# Reshaping a nanobody against a small Brucella-group protein

The surface this nanobody covers is mostly helical, with a lysine and an asparagine at one end, a tyrosine among greasy side chains in the middle, and glutamates toward the other end. It belongs to a cytoplasmic protein from the Brucella/Ochrobactrum group. All structures and binding effects here are computed, and none is measured.

Target sequence: MDDTASFPEMEDGEDMETATRSETVAYIEQMLEQLSLMAKSMNYVLLAYMIEIALIEAREALHNEAES

Starting nanobody: QVQLVESGGGSVQAGGSLRLSCVASGDTFTLRLVGWFRQAPGKEREGVAALYVSDGSTYYADSVKGRFTVSLDNAKNTVYLQMNSLKPEDTALYYCAAYASYPGPGGLRKRYDYWGQGTQVTVSA

Backbone model:
């Protein structure tokens, strides 16, 4: 169990500048998924709605990267 | 383009019920996310209910939870808001909103958000 290592573990390997566009978009999608869950858990309907739009767009971007 | 037209508003006494409808019309589109929002005089617009089309999940503001139900009839592209046990505090202009996708040139998908003009709901004591 090592949940302290998210961003700092990238210091041990290649930095964020070497991540592919696909890997970067996947990370953004995962973060938006968590933010959506947080907004939904608080019943912040408008905020969750706006985050879900962003999440839809991130998933479309990820799909487009996979096809290239 | 998608157009959203709300209907079903009106005046009702407290404890009553209303069903709002929002018809989405246009050429070939797929609804991705739909929601109901409201704005009372002198207040900020607030989210009432949303339905996520991908998994059918629904979410409600605390103030309406247990009293309101959002649903979607995909065959008719119509979003509903069933409002039960209405209170004077539910008085507001109610807006339908949707995020929809289209097939675009070369297989690319276009996506836009749309908002209706609103339908008035007035609940008297």
């Amino acid at each position: 169990m090592d949940d302290t290592a998210s961003f700092p573990e990238m210091e041990d390997g290649e930095d964020m500048e070497t991540a592919t566009r696909s890997e970067t978009v996947a990370y953004i999608e995962q973060m938006l998924e968590q933010l959506s869950l947080m907004a939904k858990s608080m019943n912040y309907v408008l905020l969750a709605y706006m985050i879900e739009i962003a999440l839809i767009e991130a998933r479309e971007a990820l799909h487009n990267e996979a096809e290239s | 383009q998608v157009q959203l037209v709300e209907s079903g508003g009106g005046s009702v006494q407290a404890g009553g019920s209303l069903r709002l409808s929002c018809v989405a019309s246009g050429d070939t589109f797929t609804l991705r996310l739909v929601g109901w929002f409201r704005q009372a005089p002198g207040k900020e617009r607030e989210g009432v209910a949303a339905l996520y089309v991908s998994d059918g999940s629904t979410y409600y503001a605390d103030s309406v939870k247990g009293r309101f139900t959002v649903s979607l009839d995909n065959a008719k592209n119509t979003v509903y808001l069933q409002m039960n046990s209405l209170k004077p505090e539910d008085t507001a202009l109610y807006y339908c909103a949707a995020y929809a996708s289209y097939p675009g040139p070369g297989g690319l998908r276009k996506r836009y958000d749309y908002w209706g003009q609103g339908t008035q709901v007035t609940v008297s004591a």

Numbering runs sequentially along each chain rather than following an antibody scheme. Each step makes replacements in the working design, the best binder so far, and is compared with it.

Step 1. Q: Binder A97 grazes target Y49, while binder Y99, also in CDR3, packs against target I53, I56 and E57 and hydrogen-bonds to E57. Should I worry about A97P with Y99M? A: Yes, predicted binding is far worse, with no reliable bound arrangement. Proline may strain the backbone, and methionine lacks tyrosine's ring and hydroxyl, so either could be responsible.

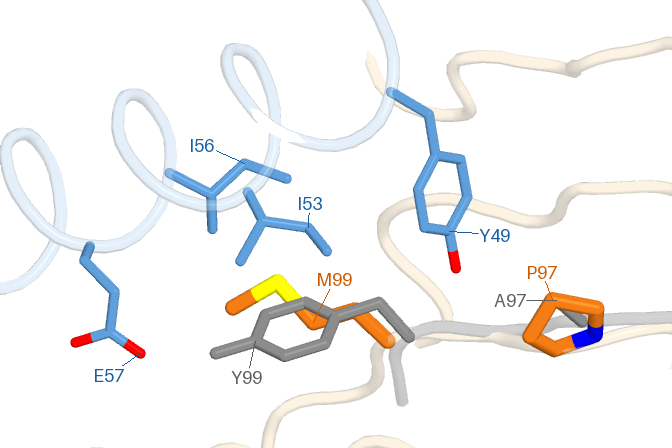
Y99M and A97P near target Y49, I53, I56 and E57, with old side chains gray, new ones orange and target residues blue. Each close-up shows one of several predicted models, with close polar atoms joined by dashes; a bond that most other predictions lack is treated as absent in the text.

Step 2. Q: Binder G35 in CDR1 brushes target Y49, and binder Y59 in CDR2 rests on target K40. Do G35L and Y59K hold the target more firmly? A: No, much less firmly in the prediction, which finds no convincing placement. A lysine beside target K40 could be repelled, though this pair cannot separate the two effects.

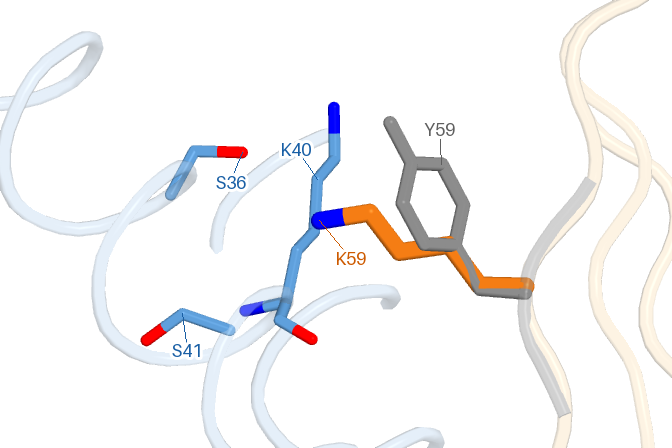
Y59K, overlaid on the earlier pose, near target S36, K40 and S41.

Step 3. Q: What does Y99R alone do, replacing the binder tyrosine that lies across target I53, I56 and E57? A: It severely impairs predicted binding, and the complex becomes uncertain. Arginine could pair with a glutamate, but it is probably a poor cover for two isoleucines.

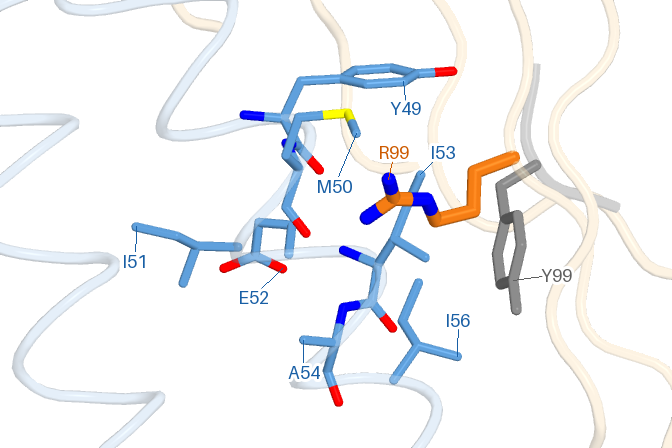
Y99R, overlaid on the earlier pose, near target Y49, E52, I53 and I56.

Step 4. Q: How does Y99S look at that same spot over the target's isoleucines and E57? A: Very poor: predicted binding deteriorates sharply, with no dependable pose. Serine keeps a hydroxyl, but likely has too little reach for E57 and too little surface for the isoleucines.

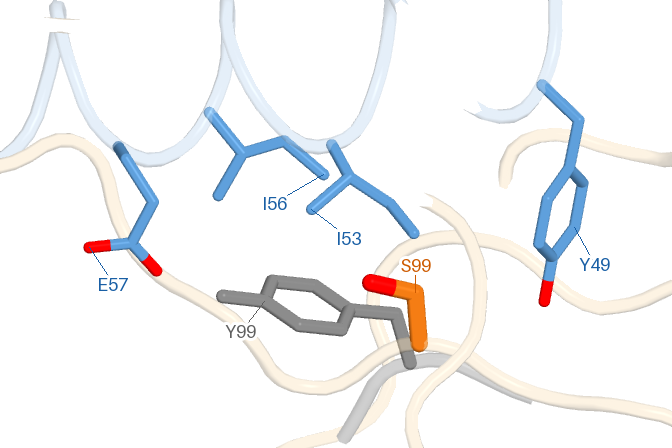
Y99S, overlaid on the earlier pose, near target Y49, I53, I56 and E57.

Step 5. Q: Binder V34 skims target Y49, Y99 covers the isoleucines, and R109 in CDR3 forms a salt bridge with target E60. Do V34L, Y99Q and R109Y weaken or strengthen the association? A: They are predicted to weaken it greatly, leaving the placement unresolved. Losing Y99 may be enough, although a positive charge goes too. The starting sequence remains the working design.

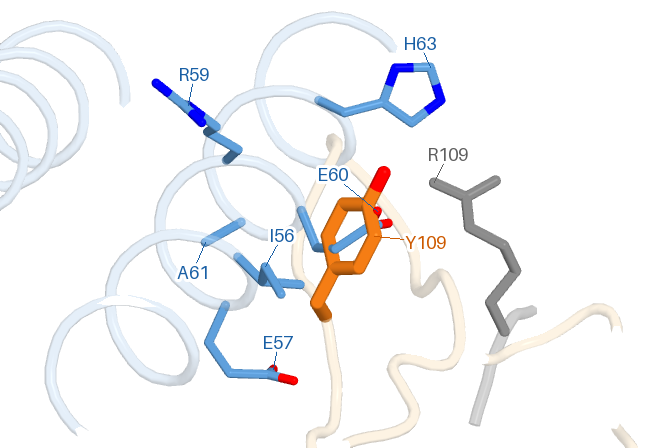
R109Y, overlaid on the earlier pose, near target I56, E57 and E60.

Step 6. Q: Binder G35 hardly reaches target Y49, and the backbone of binder A98 hydrogen-bonds to that tyrosine. Might G35L with A98F wreck binding? A: No, they should enhance it, the model says, and both are carried forward. L35 packs against target Y49, while F98 only grazes it. Binder L33 gains target I53 and I56, and binder Y52 bonds to the backbone of target A48. Binder F37 loses target L46 and Y49, and binder D62 stops packing on target N43. Leucine plausibly fills space that glycine leaves empty, but neither replacement is tested alone.

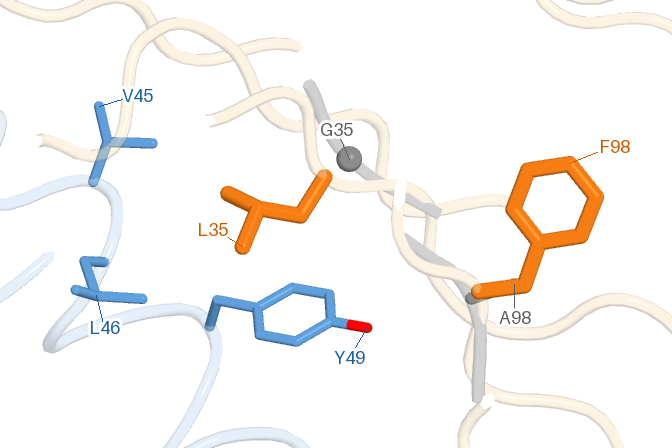
G35L and A98F near target V45, L46 and Y49.

Step 7. Q: Binder Y52 in CDR2 now leans on target K40 and E52, besides bonding to A48's backbone. Does Y52T give a firmer hold? A: Yes, the predicted hold is firmer, and T52 joins the working design. It packs against and hydrogen-bonds to target E52. Binder Y59 gains target V45 and A48, and binder R32 regains a salt bridge to target E60. The smaller side chain may let its neighbors settle closer.

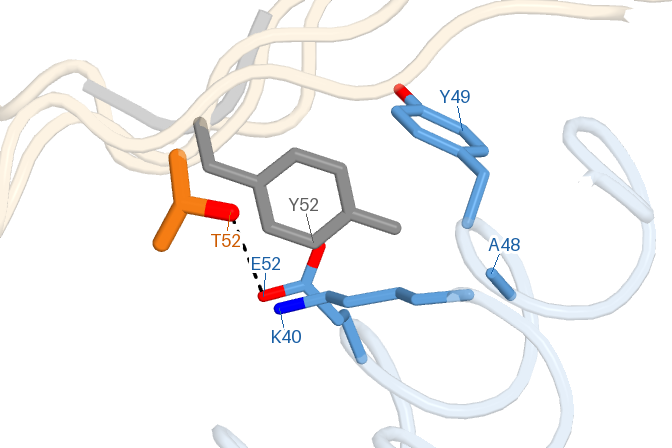
Y52T near target K40, A48, Y49 and E52.

Step 8. Q: Binder Y59 packs against target K40, V45, A48 and E52, and hydrogen-bonds to E52 and Y49's backbone. What does Y59V do? A: It leaves predicted binding about unchanged, so Y59 stays. Valine touches target K40, N43 and V45, binder S57 gains a hydrogen bond to K40, and binder T52 stops packing against target E52. The gains and losses seem to cancel.

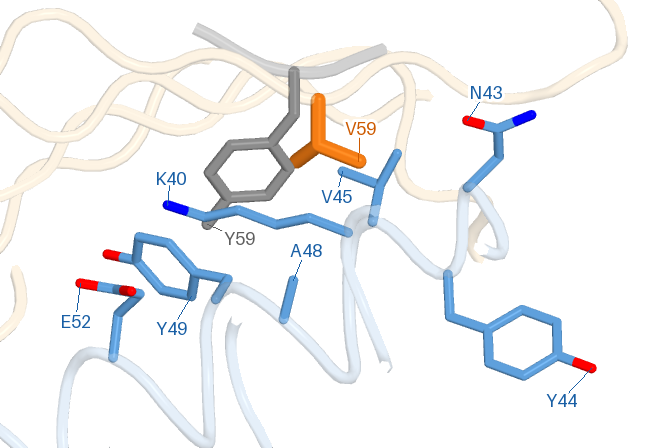
Y59V near target K40, N43, V45, A48 and E52.

Step 9. Q: Binder D113 in CDR3 only brushes target Y49. How does D113Y look? A: Poor; modeled binding falls a long way. The new tyrosine finds no lasting contact. Binder K110 picks up salt bridges to target E57 and E60, while binder R111 stops packing against E57. The bulky ring may shift the loop, though these contacts hardly explain so large a loss.

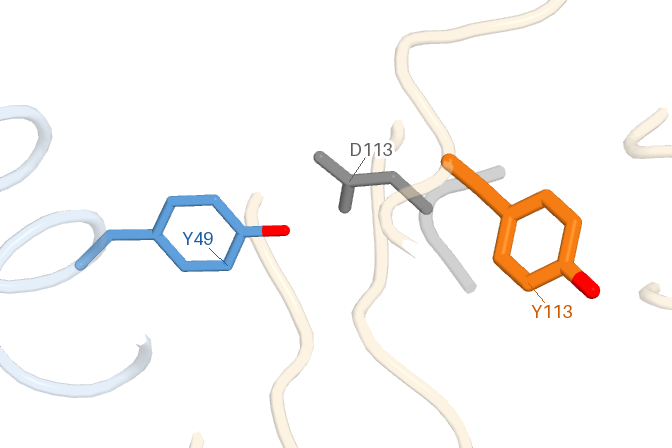
D113Y near target Y49.

Step 10. Q: Binder S57 in CDR2 lightly touches target K40. Does S57T weaken or strengthen the association? A: Neither, by the prediction, so serine stays. Threonine touches K40 just as lightly, suggesting that its extra methyl group has little to do.

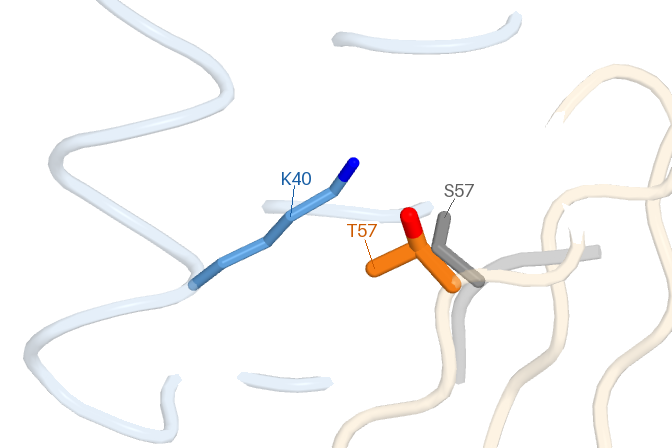
S57T near target K40.

Step 11. Q: Binder S57 and F98 sit at the fringes of target K40 and Y49, respectively. Are S57K and F98Y cause for worry? A: Yes, binding is predicted to worsen greatly. K57 makes no stable contact, and Y98 still only grazes Y49. Binder Y59 loses its bond to the target backbone and its packing against target E52, and binder R111 loses packing against target E57. Repulsion from target K40 is plausible, but the added hydroxyl could matter too.

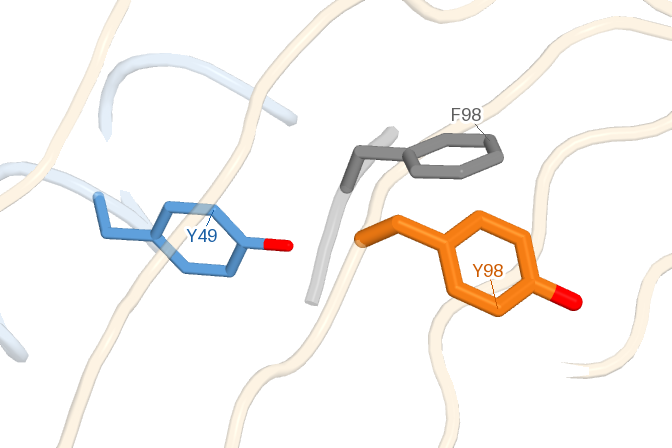
F98Y near target Y49.

Step 12. Q: Binder L33 in CDR1 nestles against target Y49, E52, I53 and I56, and binder S57 skims target K40. Do L33K and S57R bind more firmly? A: No, far less firmly in the model, with no trustworthy pose. One charge lands on a largely greasy patch and the other near a lysine, and either may be costly.

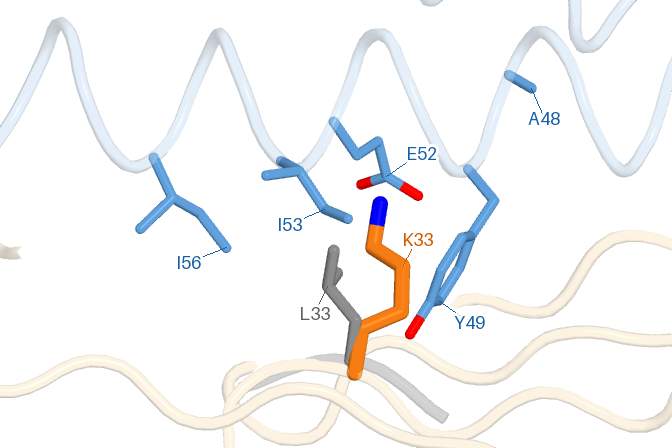
L33K, overlaid on the earlier pose, near target Y49, E52, I53 and I56.

Step 13. Q: In CDR3, binder R109 rests against target E60 and binder R111 against target E57. What do R109F and R111V do? A: They badly impair predicted binding, and no clear complex emerges. Hydrophobic side chains presumably suit this acidic stretch less well than the arginines do.

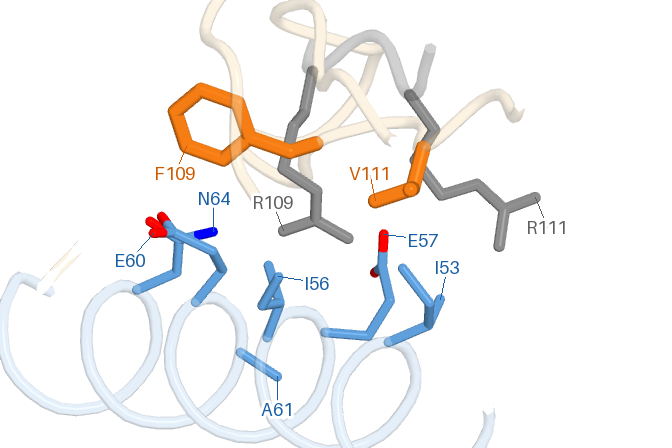
R111V and R109F near target I56, E57 and E60.

Step 14. Q: Binder L33 and Y99 share target Y49, I53 and I56, Y99 also bonds to target E57, and binder L35 packs against target L46 and Y49. How do L33F, L35Y and Y99I look? A: Very poor; predicted binding collapses and the pose is in doubt. Two new rings may crowd the center, while isoleucine cannot supply the bond to E57.

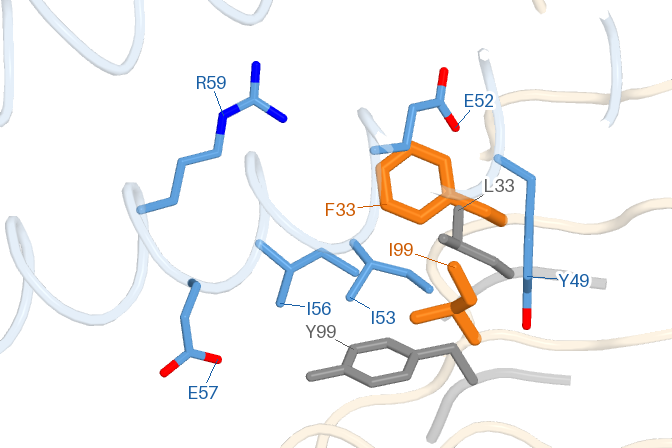
Y99I and L33F near target Y49, I53, I56 and E57.

Step 15. Q: Binder A97 grazes target Y49, Y99 spans the isoleucines and target E57, and R109 touches target E60. Do A97T, Y99V and R109N weaken or strengthen the association? A: The model says they weaken it. T97 packs against Y49, but V99 keeps only target I53, and N109 has no persistent partner. The shorter side chains probably give up more than threonine adds.

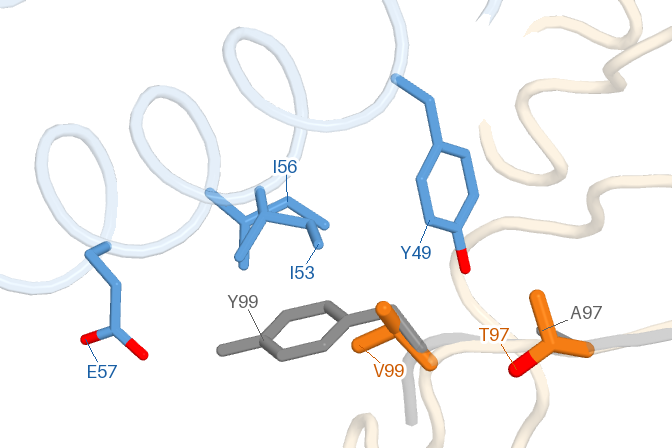
Y99V and A97T near target Y49, I53, I56 and E57.

Step 16. Q: Binder R32 in CDR1 packs against target I56 and pairs with E60, S57 brushes target K40, and Y59 stretches from target K40 to E52. Could R32Q, S57L and Y59K spoil binding? A: Yes, it is predicted to be far worse, with no credible placement. Losing a salt bridge and placing lysine near K40 are both suspects.

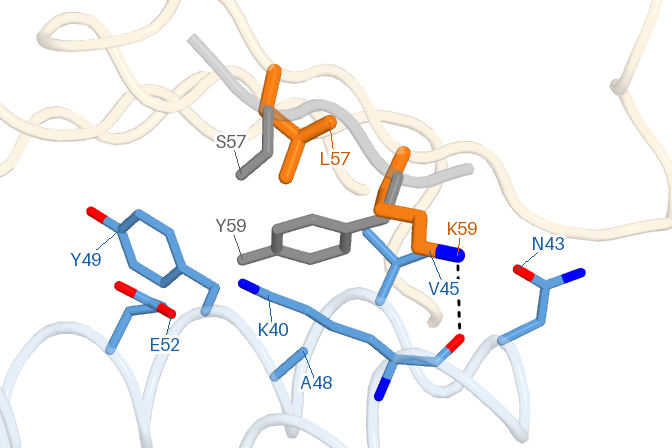
Y59K and S57L, overlaid on the earlier pose, near target K40, V45 and E52.

Step 17. Q: Binder R32 pairs with target E60, Y99 bonds to target E57, both touch target I56, and D113 skims target Y49. Do R32Y, Y99I and D113S tighten the hold? A: No, the predicted hold is much looser and the arrangement uncertain. Two glutamates lose a partner at once, which may account for it.

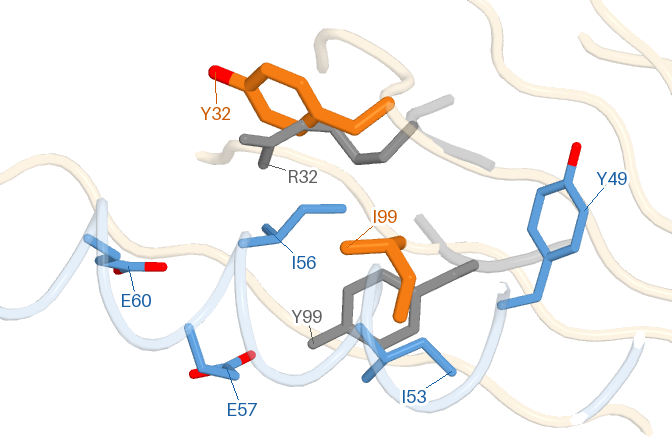
Y99I and R32Y near target I53, I56, E57 and E60.

Step 18. Q: Binder Y59 spans target K40 to E52, while binder F98 and D113 just reach target Y49. What do Y59V, F98A and D113H do? A: They enhance predicted binding, and all three are kept. H113 packs against and hydrogen-bonds to Y49, which A98 only grazes. V59 repeats its contacts from step 8, binder S57 again bonds to K40, and binder T52 again loses its packing. Binder R111 gains a salt bridge to target E60. Since Y59V alone is neutral, histidine is an appealing explanation, but restoring alanine or the combination itself could also be responsible.

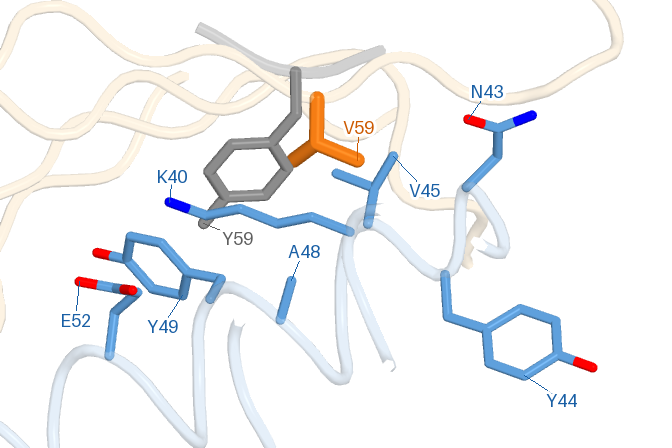
Y59V near target K40, N43, V45 and E52.

Step 19. Q: Binder A97 still has only a glancing contact with target Y49. How does A97E look? A: Unremarkable, with predicted binding about the same, so alanine stays. Glutamate does pack against Y49, but its charge may offset that benefit on an already acidic target.

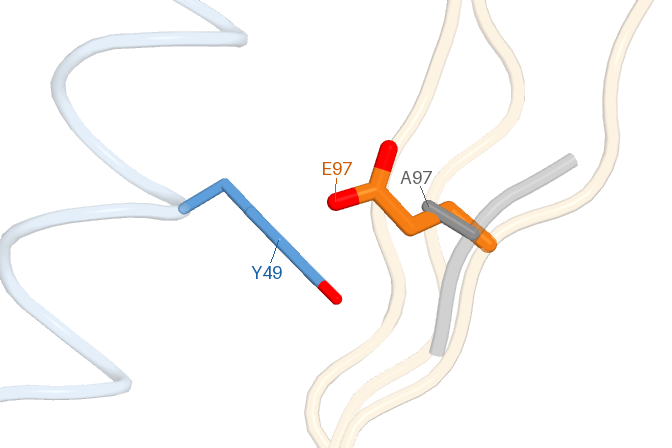
A97E near target Y49.

The best design overall comes from step 18 and carries G35L, Y52T, Y59V and D113H, with position 98 back to alanine. Its predicted binding is far better than the starting nanobody's, and its interface is modeled with confidence.

Final nanobody: QVQLVESGGGSVQAGGSLRLSCVASGDTFTLRLVLWFRQAPGKEREGVAALTVSDGSTVYADSVKGRFTVSLDNAKNTVYLQMNSLKPEDTALYYCAAYASYPGPGGLRKRYHYWGQGTQVTVSA

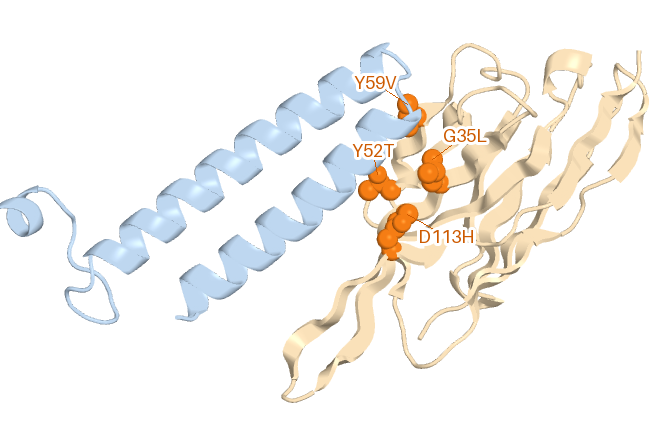
The final complex, with the target pale blue, the binder pale orange and side chains that differ from the start as orange spheres.

So what does this target want? In the middle, the predictions favor leucines at binder positions 33 and 35, covering target L46, Y49, I53 and I56, with H113 offering Y49 both packing and a hydrogen bond. They favor tyrosine at binder 99, whose ring and hydroxyl can serve the isoleucines and target E57 together. Every variant without it fares worse.

Around target E57 and E60, the predictions favor keeping binder R32, R109 and R111, although none is replaced alone. Near target K40 and N43, they favor small hydroxyl-bearing residues at binder 52 and 57, accept valine or tyrosine at 59, and retain binder D62 and K65 as hydrogen-bond partners for N43. They argue against tyrosine at binder 113 and, from combined replacements only, against positive charges at 57 or 59 and against charge or extra bulk at 33.